# Mutating a minibinder against a Nocardia hemerythrin domain-containing protein

The target was a hemerythrin domain-containing protein from Nocardia.

Target sequence: MAIREDLTMADPMPAVSPQRAEALGDHLRAVHAGLRRDLAAIRDRLTDPEAAEISSLPNDLLSHCVAFCGALREHRGNEDRVFPALARRHPELAPVVERLQREHAVVAAALAALRRLLAAPDRDRLVIEFDRIAMDLESHLRYEEETLVATSNATDPATLRG

Starting binder: MSKKEKEELKKELKEIIKDLIKNFRQAKKEFLELAQNLYDNGEIDDEKYEEYLKSGRLYQEAAFVLMINLIKKSGFEITDKEINEAYKKIFG

Predicted structure:
Amino acid sequence: MAIREDLTMADPMPAVSPQRAEALGDHLRAVHAGLRRDLAAIRDRLTDPEAAEISSLPNDLLSHCVAFCGALREHRGNEDRVFPALARRHPELAPVVERLQREHAVVAAALAALRRLLAAPDRDRLVIEFDRIAMDLESHLRYEEETLVATSNATDPATLRG
Amino acid sequence: MSKKEKEELKKELKEIIKDLIKNFRQAKKEFLELAQNLYDNGEIDDEKYEEYLKSGRLYQEAAFVLMINLIKKSGFEITDKEINEAYKKIFG
Repeated sequence: MAIREDLTMADPMPAVSPQRAEALGDHLRAVHAGLRRDLAAIRDRLTDPEAAEISSLPNDLLSHCVAFCGALREHRGNEDRVFPALARRHPELAPVVERLQREHAVVAAALAALRRLLAAPDRDRLVIEFDRIAMDLESHLRYEEETLVATSNATDPATLRG
Repeated sequence: MSKKEKEELKKELKEIIKDLIKNFRQAKKEFLELAQNLYDNGEIDDEKYEEYLKSGRLYQEAAFVLMINLIKKSGFEITDKEINEAYKKIFG
């Protein structure tokens, strides 16, 4: 896995410069590609009776979800201010913002289902159930990628000039 | 936009930044507790623990960039100085 380094040579660049944002987006996509490969590998092993039953994927997904999705979820208190303000000023983002607030619950449910599936002795039903879990996870990963891209490409502060 | 409206928007932005910092600090705490718990319980080894600390920070930095971009898209004029101060309060 490779992350494009910051291109500065001697510059005190802002932490969220365009170059830093691009590198972080590339990193997210690379991690997601790894998660997708792990999902495919688990699926292949569900049809192989000699395959190992334990994988790092549930912990990798949990780590990803708590770090990324947890940072984006609404917390009690004044968190209502940020997302309502965003949706009010850009109504076309309301579905995106609403989904951001709920995605960690979707991933948490999928993770719990995956842990139960991988611990279960009944292999005959595993592929069908796994495919449903994998679809939910894939939809989530695509959502994260699309949201990061959409917000990076559309920013223009000119509308704030009075 | 009147002077009064600009001042109100600036005040709203200050509260948004405060909430953003609080949310990200909480998320960082929860993630570090998760990584530590997985390690202490033997569910991940030393190498995986260090991997999670590094990747988790990068995930949270990506989430921070996403939130900054959403704040800008919503019409708030957040400066690079304000962004960097918030970043340091969360990650530094």

All structures and binding effects described here were predicted by computation rather than measured.

## Step 1: K72L

Binder K72, on helix 2, had no lasting contact with the target. With leucine there, the design was predicted to bind more tightly and became the template for further mutations. The leucine found no steady partner either, so the contacts left the gain unexplained.

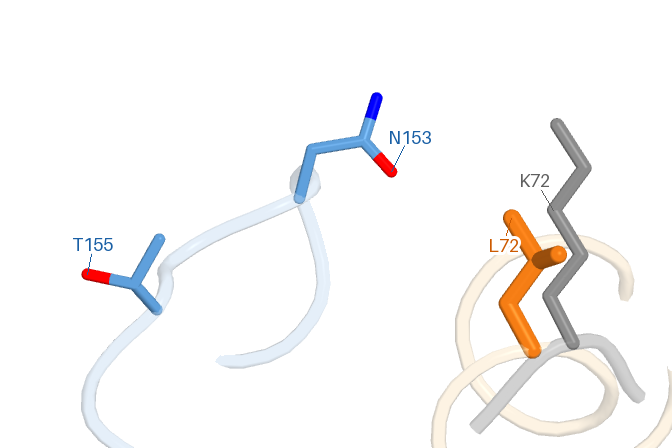
K72L, with the old side chain in gray, the new one in orange, and target N153 and T155 in blue. Throughout, dashed lines are the polar contacts of just the one model drawn; the text follows the consensus of the predictions, so the two can differ.

## Step 2: F24V

On helix 1, binder F24 rested against target A71. Valine reduced predicted binding and was not kept. It only grazed A71, and binder Q60 lost its hydrogen bond to the target A67 backbone. Valine was probably too short to replace the ring.

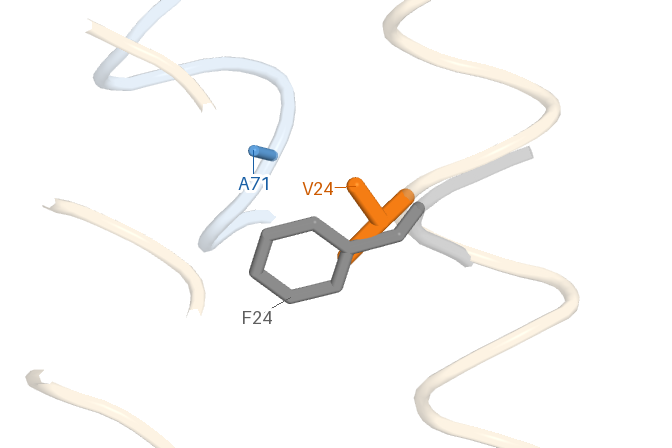
F24V beside target A71.

## Step 3: Y52V

Binder Y52, on helix 2, lay against target N59, D60 and S63, hydrogen-bonding to the backbone of the first two and to the D60 side chain. The valine variant was far inferior by the score. It could not be placed reliably on the target, plausibly because valine offered neither tyrosine's reach nor its hydroxyl.

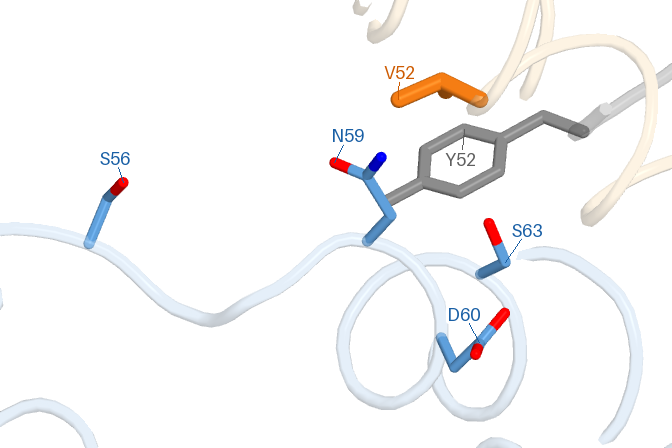
Y52V with target S56, N59, D60 and S63.

## Step 4: A27V+E30D

In helix 1, binder A27 touched target A71, while E30 formed a salt bridge with target R73. Predicted binding fell sharply for the pair. V27 contacted target A67, G70 and A71, but D30 lost the bridge and merely brushed target V66. Binder Q60 again lost its hydrogen bond. The shorter acid, crowding by valine, or both could have been responsible.

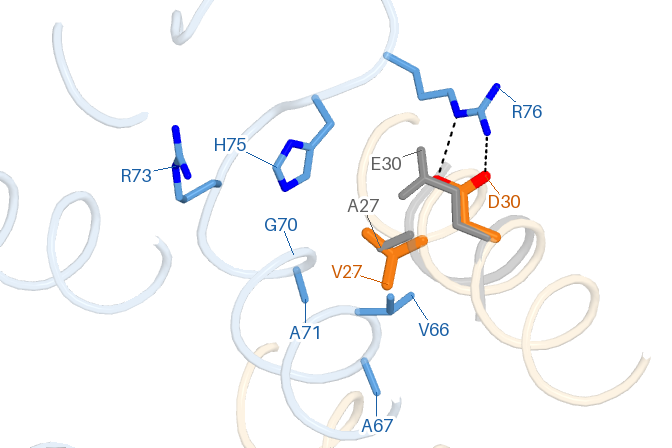
A27V+E30D with target V66, A67, G70, A71 and R73.

## Step 5: R57K+Y59D+L72K

Of these helix 2 residues, only Y59 consistently met the target, at H27, V31, H64, A67 and F68; L72K reversed step 1. The triple mutant was predicted to bind much more tightly and became the template.

Binder D59 hydrogen-bonded to target H27 and H64 while staying against H64, A67 and F68, and binder D19 gained a salt bridge to target R81. Neither lysine made steady contact. A carboxylate accepting hydrogen bonds from two histidines was the likeliest explanation, although Y59D was not tested alone.

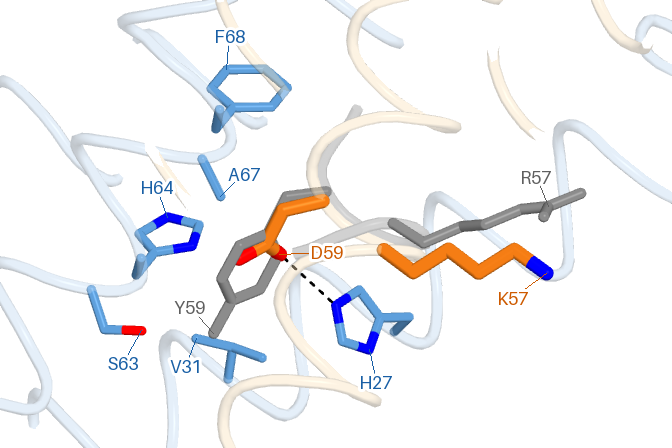
Y59D and R57K with target H27, V31, H64, A67 and F68.

## Step 6: F24I+Y52R

This step replaced two binder rings, F24 against target A71 and Y52 against target N59, D60 and S63. Predicted binding was greatly reduced. I24 still touched A71, and R52 made a salt bridge to D60 and hydrogen bonds to S63 and the N59 backbone, though none to the D60 backbone. Charge pairing apparently could not make up for losing one or both rings.

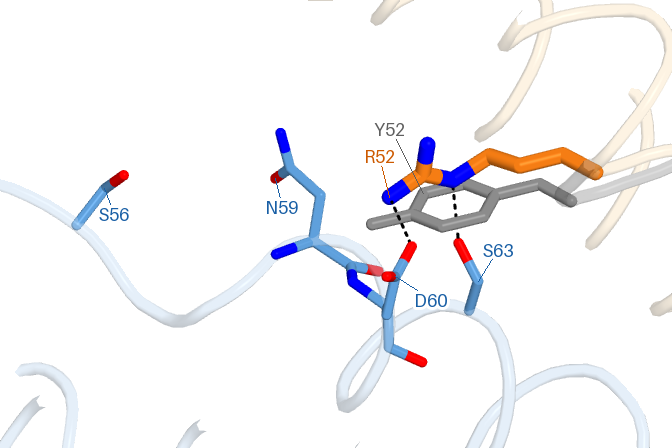
Y52R with target S56, N59, D60 and S63.

## Step 7: N23D+Y52K+D59H

Binder N23 only skimmed target E74 and H75, whereas Y52 bonded to target N59 and D60, and binder D59 to target H27 and H64. The variant proved far inferior by the score.

D23 hydrogen-bonded to target H75. K52 paired with target D60 and bonded to S63, but the backbone bonds vanished, as did binder K48's salt bridge to D60. H59 occupied its site without bonding to either histidine. These losses probably outweighed the new polar contacts.

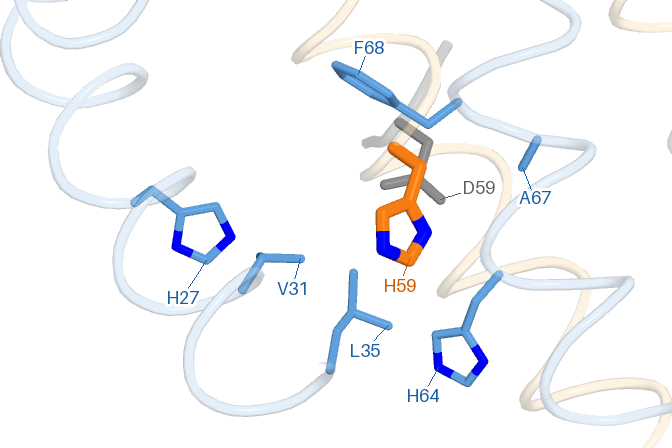
D59H among target H27, V31, H64, A67 and F68.

## Step 8: S55E+D59P

Both binder residues hydrogen-bonded to target H27, S55 through its backbone, and D59 also bonded to target H64. The double mutant was predicted to bind more weakly. E55 had no stable partner, and P59 kept the packing without the hydrogen bonds. Losing the histidine bonds, perhaps with helix strain from proline, seemed to cost more than a new salt bridge from binder E43 to target R115 returned.

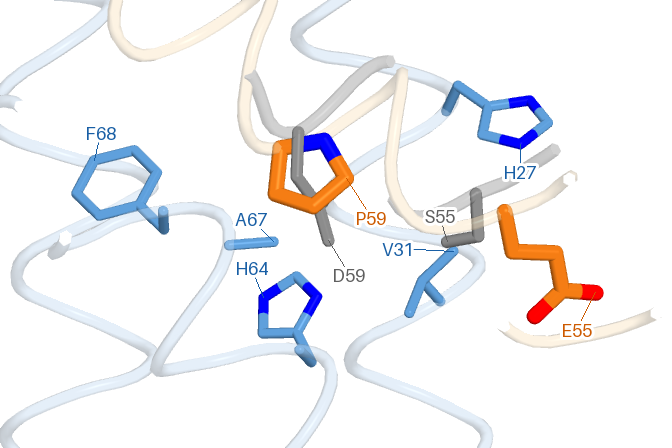
D59P and S55E with target H27, H64, A67 and F68.

## Step 9: F31Y

Binder F31, on helix 1, sat against target S63, V66 and A67. Adding a hydroxyl reduced predicted binding severely. Y31 retained only A67, and binder Y52 lost its bond to the target N59 backbone, suggesting that this snug site had no room for a polar tip.

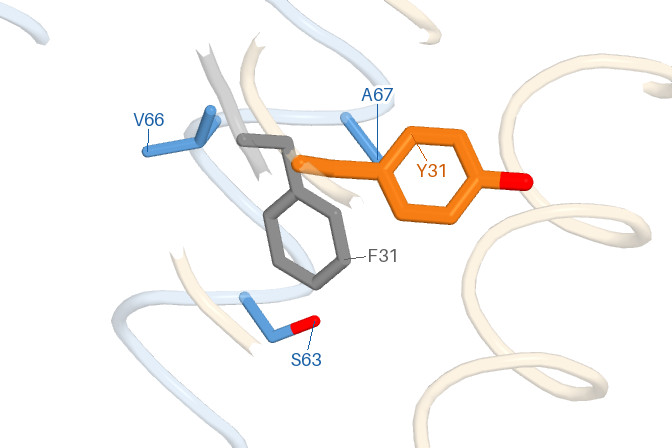
F31Y with target S63, V66 and A67.

## Step 10: E12K+Y52T

In the template, E12 on helix 1 had no steady partner, while Y52 held its network around target D60. This pair was predicted to bind far more weakly. The binder shifted, K12 formed a salt bridge with target E92, and T52 made no lasting contact. As with valine, a short residue at 52 seemed unable to anchor that end, though K12 may also have encouraged the move.

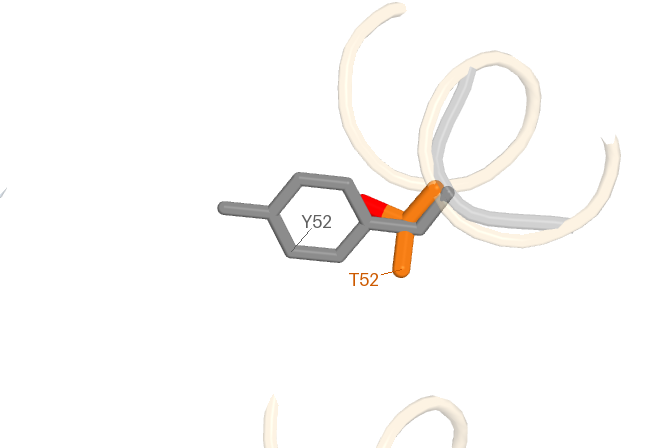
Y52T with the old binder laid onto the new pose, and no target residue near enough to draw.

## Step 11: L58Y+S74W

Along helix 2, binder L58 touched target L24 and H27, and S74 touched target L86. Enlarging both left the design far inferior by the score. No dependable bound arrangement emerged, so overcrowding at either site remained only a guess.

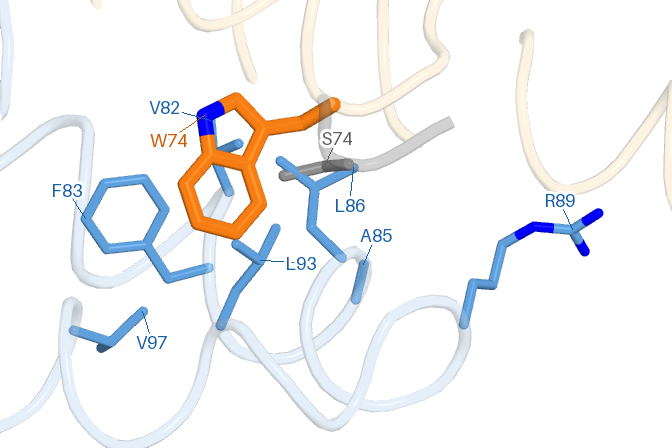
S74W with nearby target residues including A85, L86, R89 and L93.

## Step 12: Y52M+A63W+L70I

Besides Y52 at target N59, D60 and S63, this step changed binder A63, against target F68 and L72, and binder L70, against target T151. Predicted binding dropped steeply.

M52 touched N59 and S63 without hydrogen bonds. W63 reached target F68, L100 and H104, I70 made only glancing contacts, and binder L66 lost target L72. The missing tyrosine bonds could account for the result, although tryptophan may also have disturbed the packing.

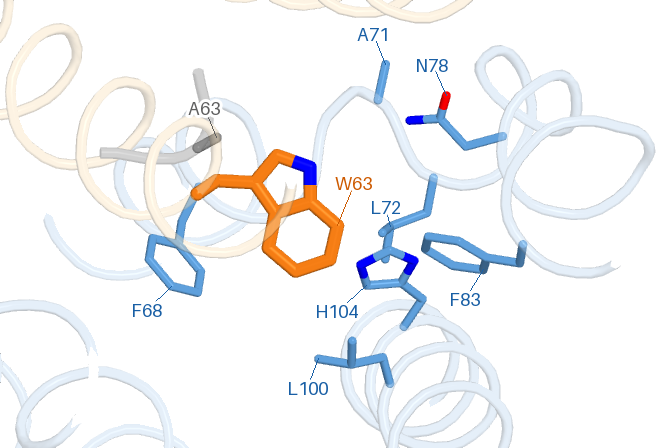
A63W with target F68, L72, L100 and H104.

## Step 13: I68K+N84R

Binder I68, on helix 2, lay against target V16; N84, on helix 3, touched target P14 and hydrogen-bonded to the A15 backbone. With both mutations, the design was predicted to bind much more weakly. Its placement was too uncertain to assign contacts, but two long cations probably suited this nonpolar loop poorly.

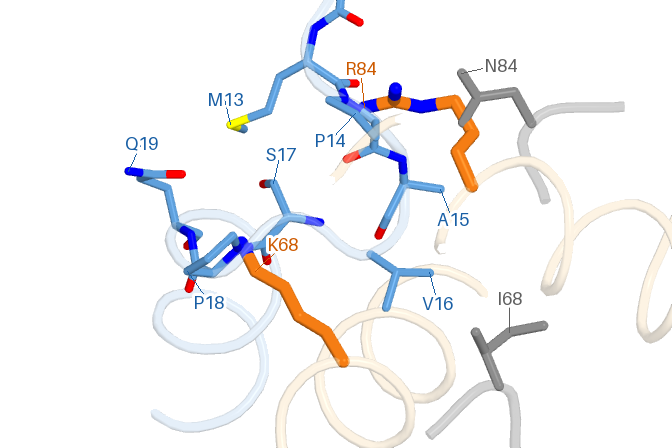
N84R and I68K laid onto the earlier design's pose, with target P14, A15 and V16.

## Step 14: F24Y+Q60M

Binder F24 contacted target A71, and Q60 touched target A67 and bonded to its backbone. Predicted binding was essentially unchanged, and the template stayed. Y24 and M60 preserved the packing; the bond to A67 disappeared, while binder K73 gained one to the target N153 backbone. Similar bulk seemed sufficient, unless opposing effects cancelled.

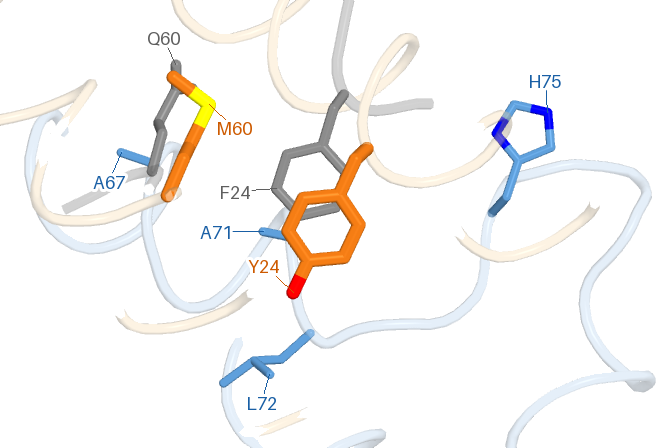
Q60M and F24Y with target A67, A71, L72 and H75.

## Step 15: L38M

Binder L38, on helix 1, leaned on target N59. Methionine was inferior by the score. It kept that contact, but binder F31 lost target V66, and binder K73 traded target T151 for a backbone hydrogen bond with target H90. The more flexible side chain may have altered how the binder sat.

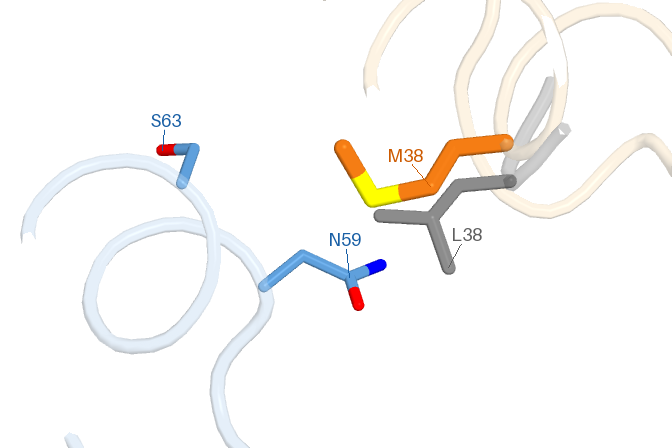
L38M with target N59 and S63.

## Step 16: E7K+N23T

On helix 1, binder E7 had no persistent target contact, and N23 only grazed target E74 and H75. Predicted binding improved, and both mutations were kept. K7 remained without a partner, whereas T23 settled against H75 and hydrogen-bonded to target D80. That made threonine the likelier contributor, though a longer-range effect of the charge reversal could not be excluded.

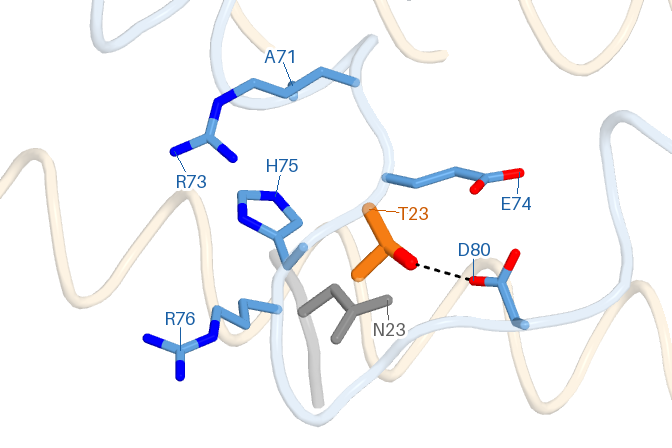
N23T with target E74, H75 and D80.

## The resulting design: E7K+N23T+R57K+Y59D

The best design came from step 16 and was predicted to bind much more tightly than the start. Position 72 had returned to its original lysine.

Final binder: MSKKEKKELKKELKEIIKDLIKTFRQAKKEFLELAQNLYDNGEIDDEKYEEYLKSGKLDQEAAFVLMINLIKKSGFEITDKEINEAYKKIFG

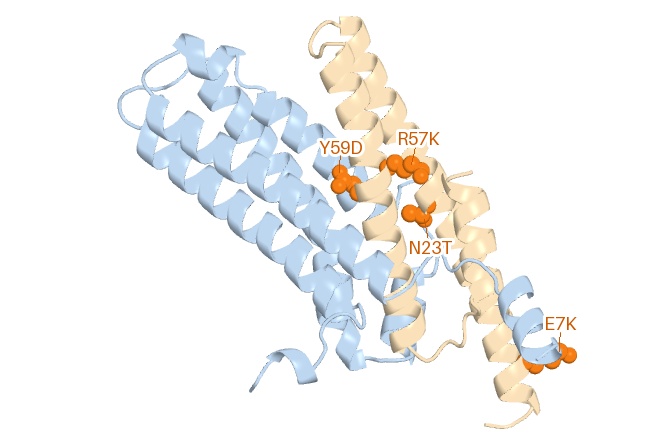
The final complex, with the target pale blue, the binder pale orange, and side chains differing from the start as orange spheres.

## What this target wants from a binder

The predictions favored tyrosine at binder position 52, packing and hydrogen-bonding at target N59 and D60, and phenylalanine at 31, against target S63, V66 and A67. Single mutations at both were very costly, and every variant lacking Y52 fared far worse. Leucine was preferred to methionine at 38, and an aromatic ring appeared to suit 24.

The favored polar contacts were binder aspartate 59 with target H27 and H64, and threonine 23 with target H75 and D80, though each arrived alongside other mutations. Binder L58, A63, L66, M67, I68 and L70 supplied a hydrophobic face along helix 2, while E30 paired with target R73 and N84 bonded to the target A15 backbone.

On the less direct evidence of combined mutations, the predictions argued against extra bulk at binder 27, 58, 63 and 74, a shorter acid at 30, histidine or proline at 59, and positive charges facing the target's P14 to V16 loop. New salt bridges did not rescue predicted binding when well-fitted rings or hydrogen bonds were lost.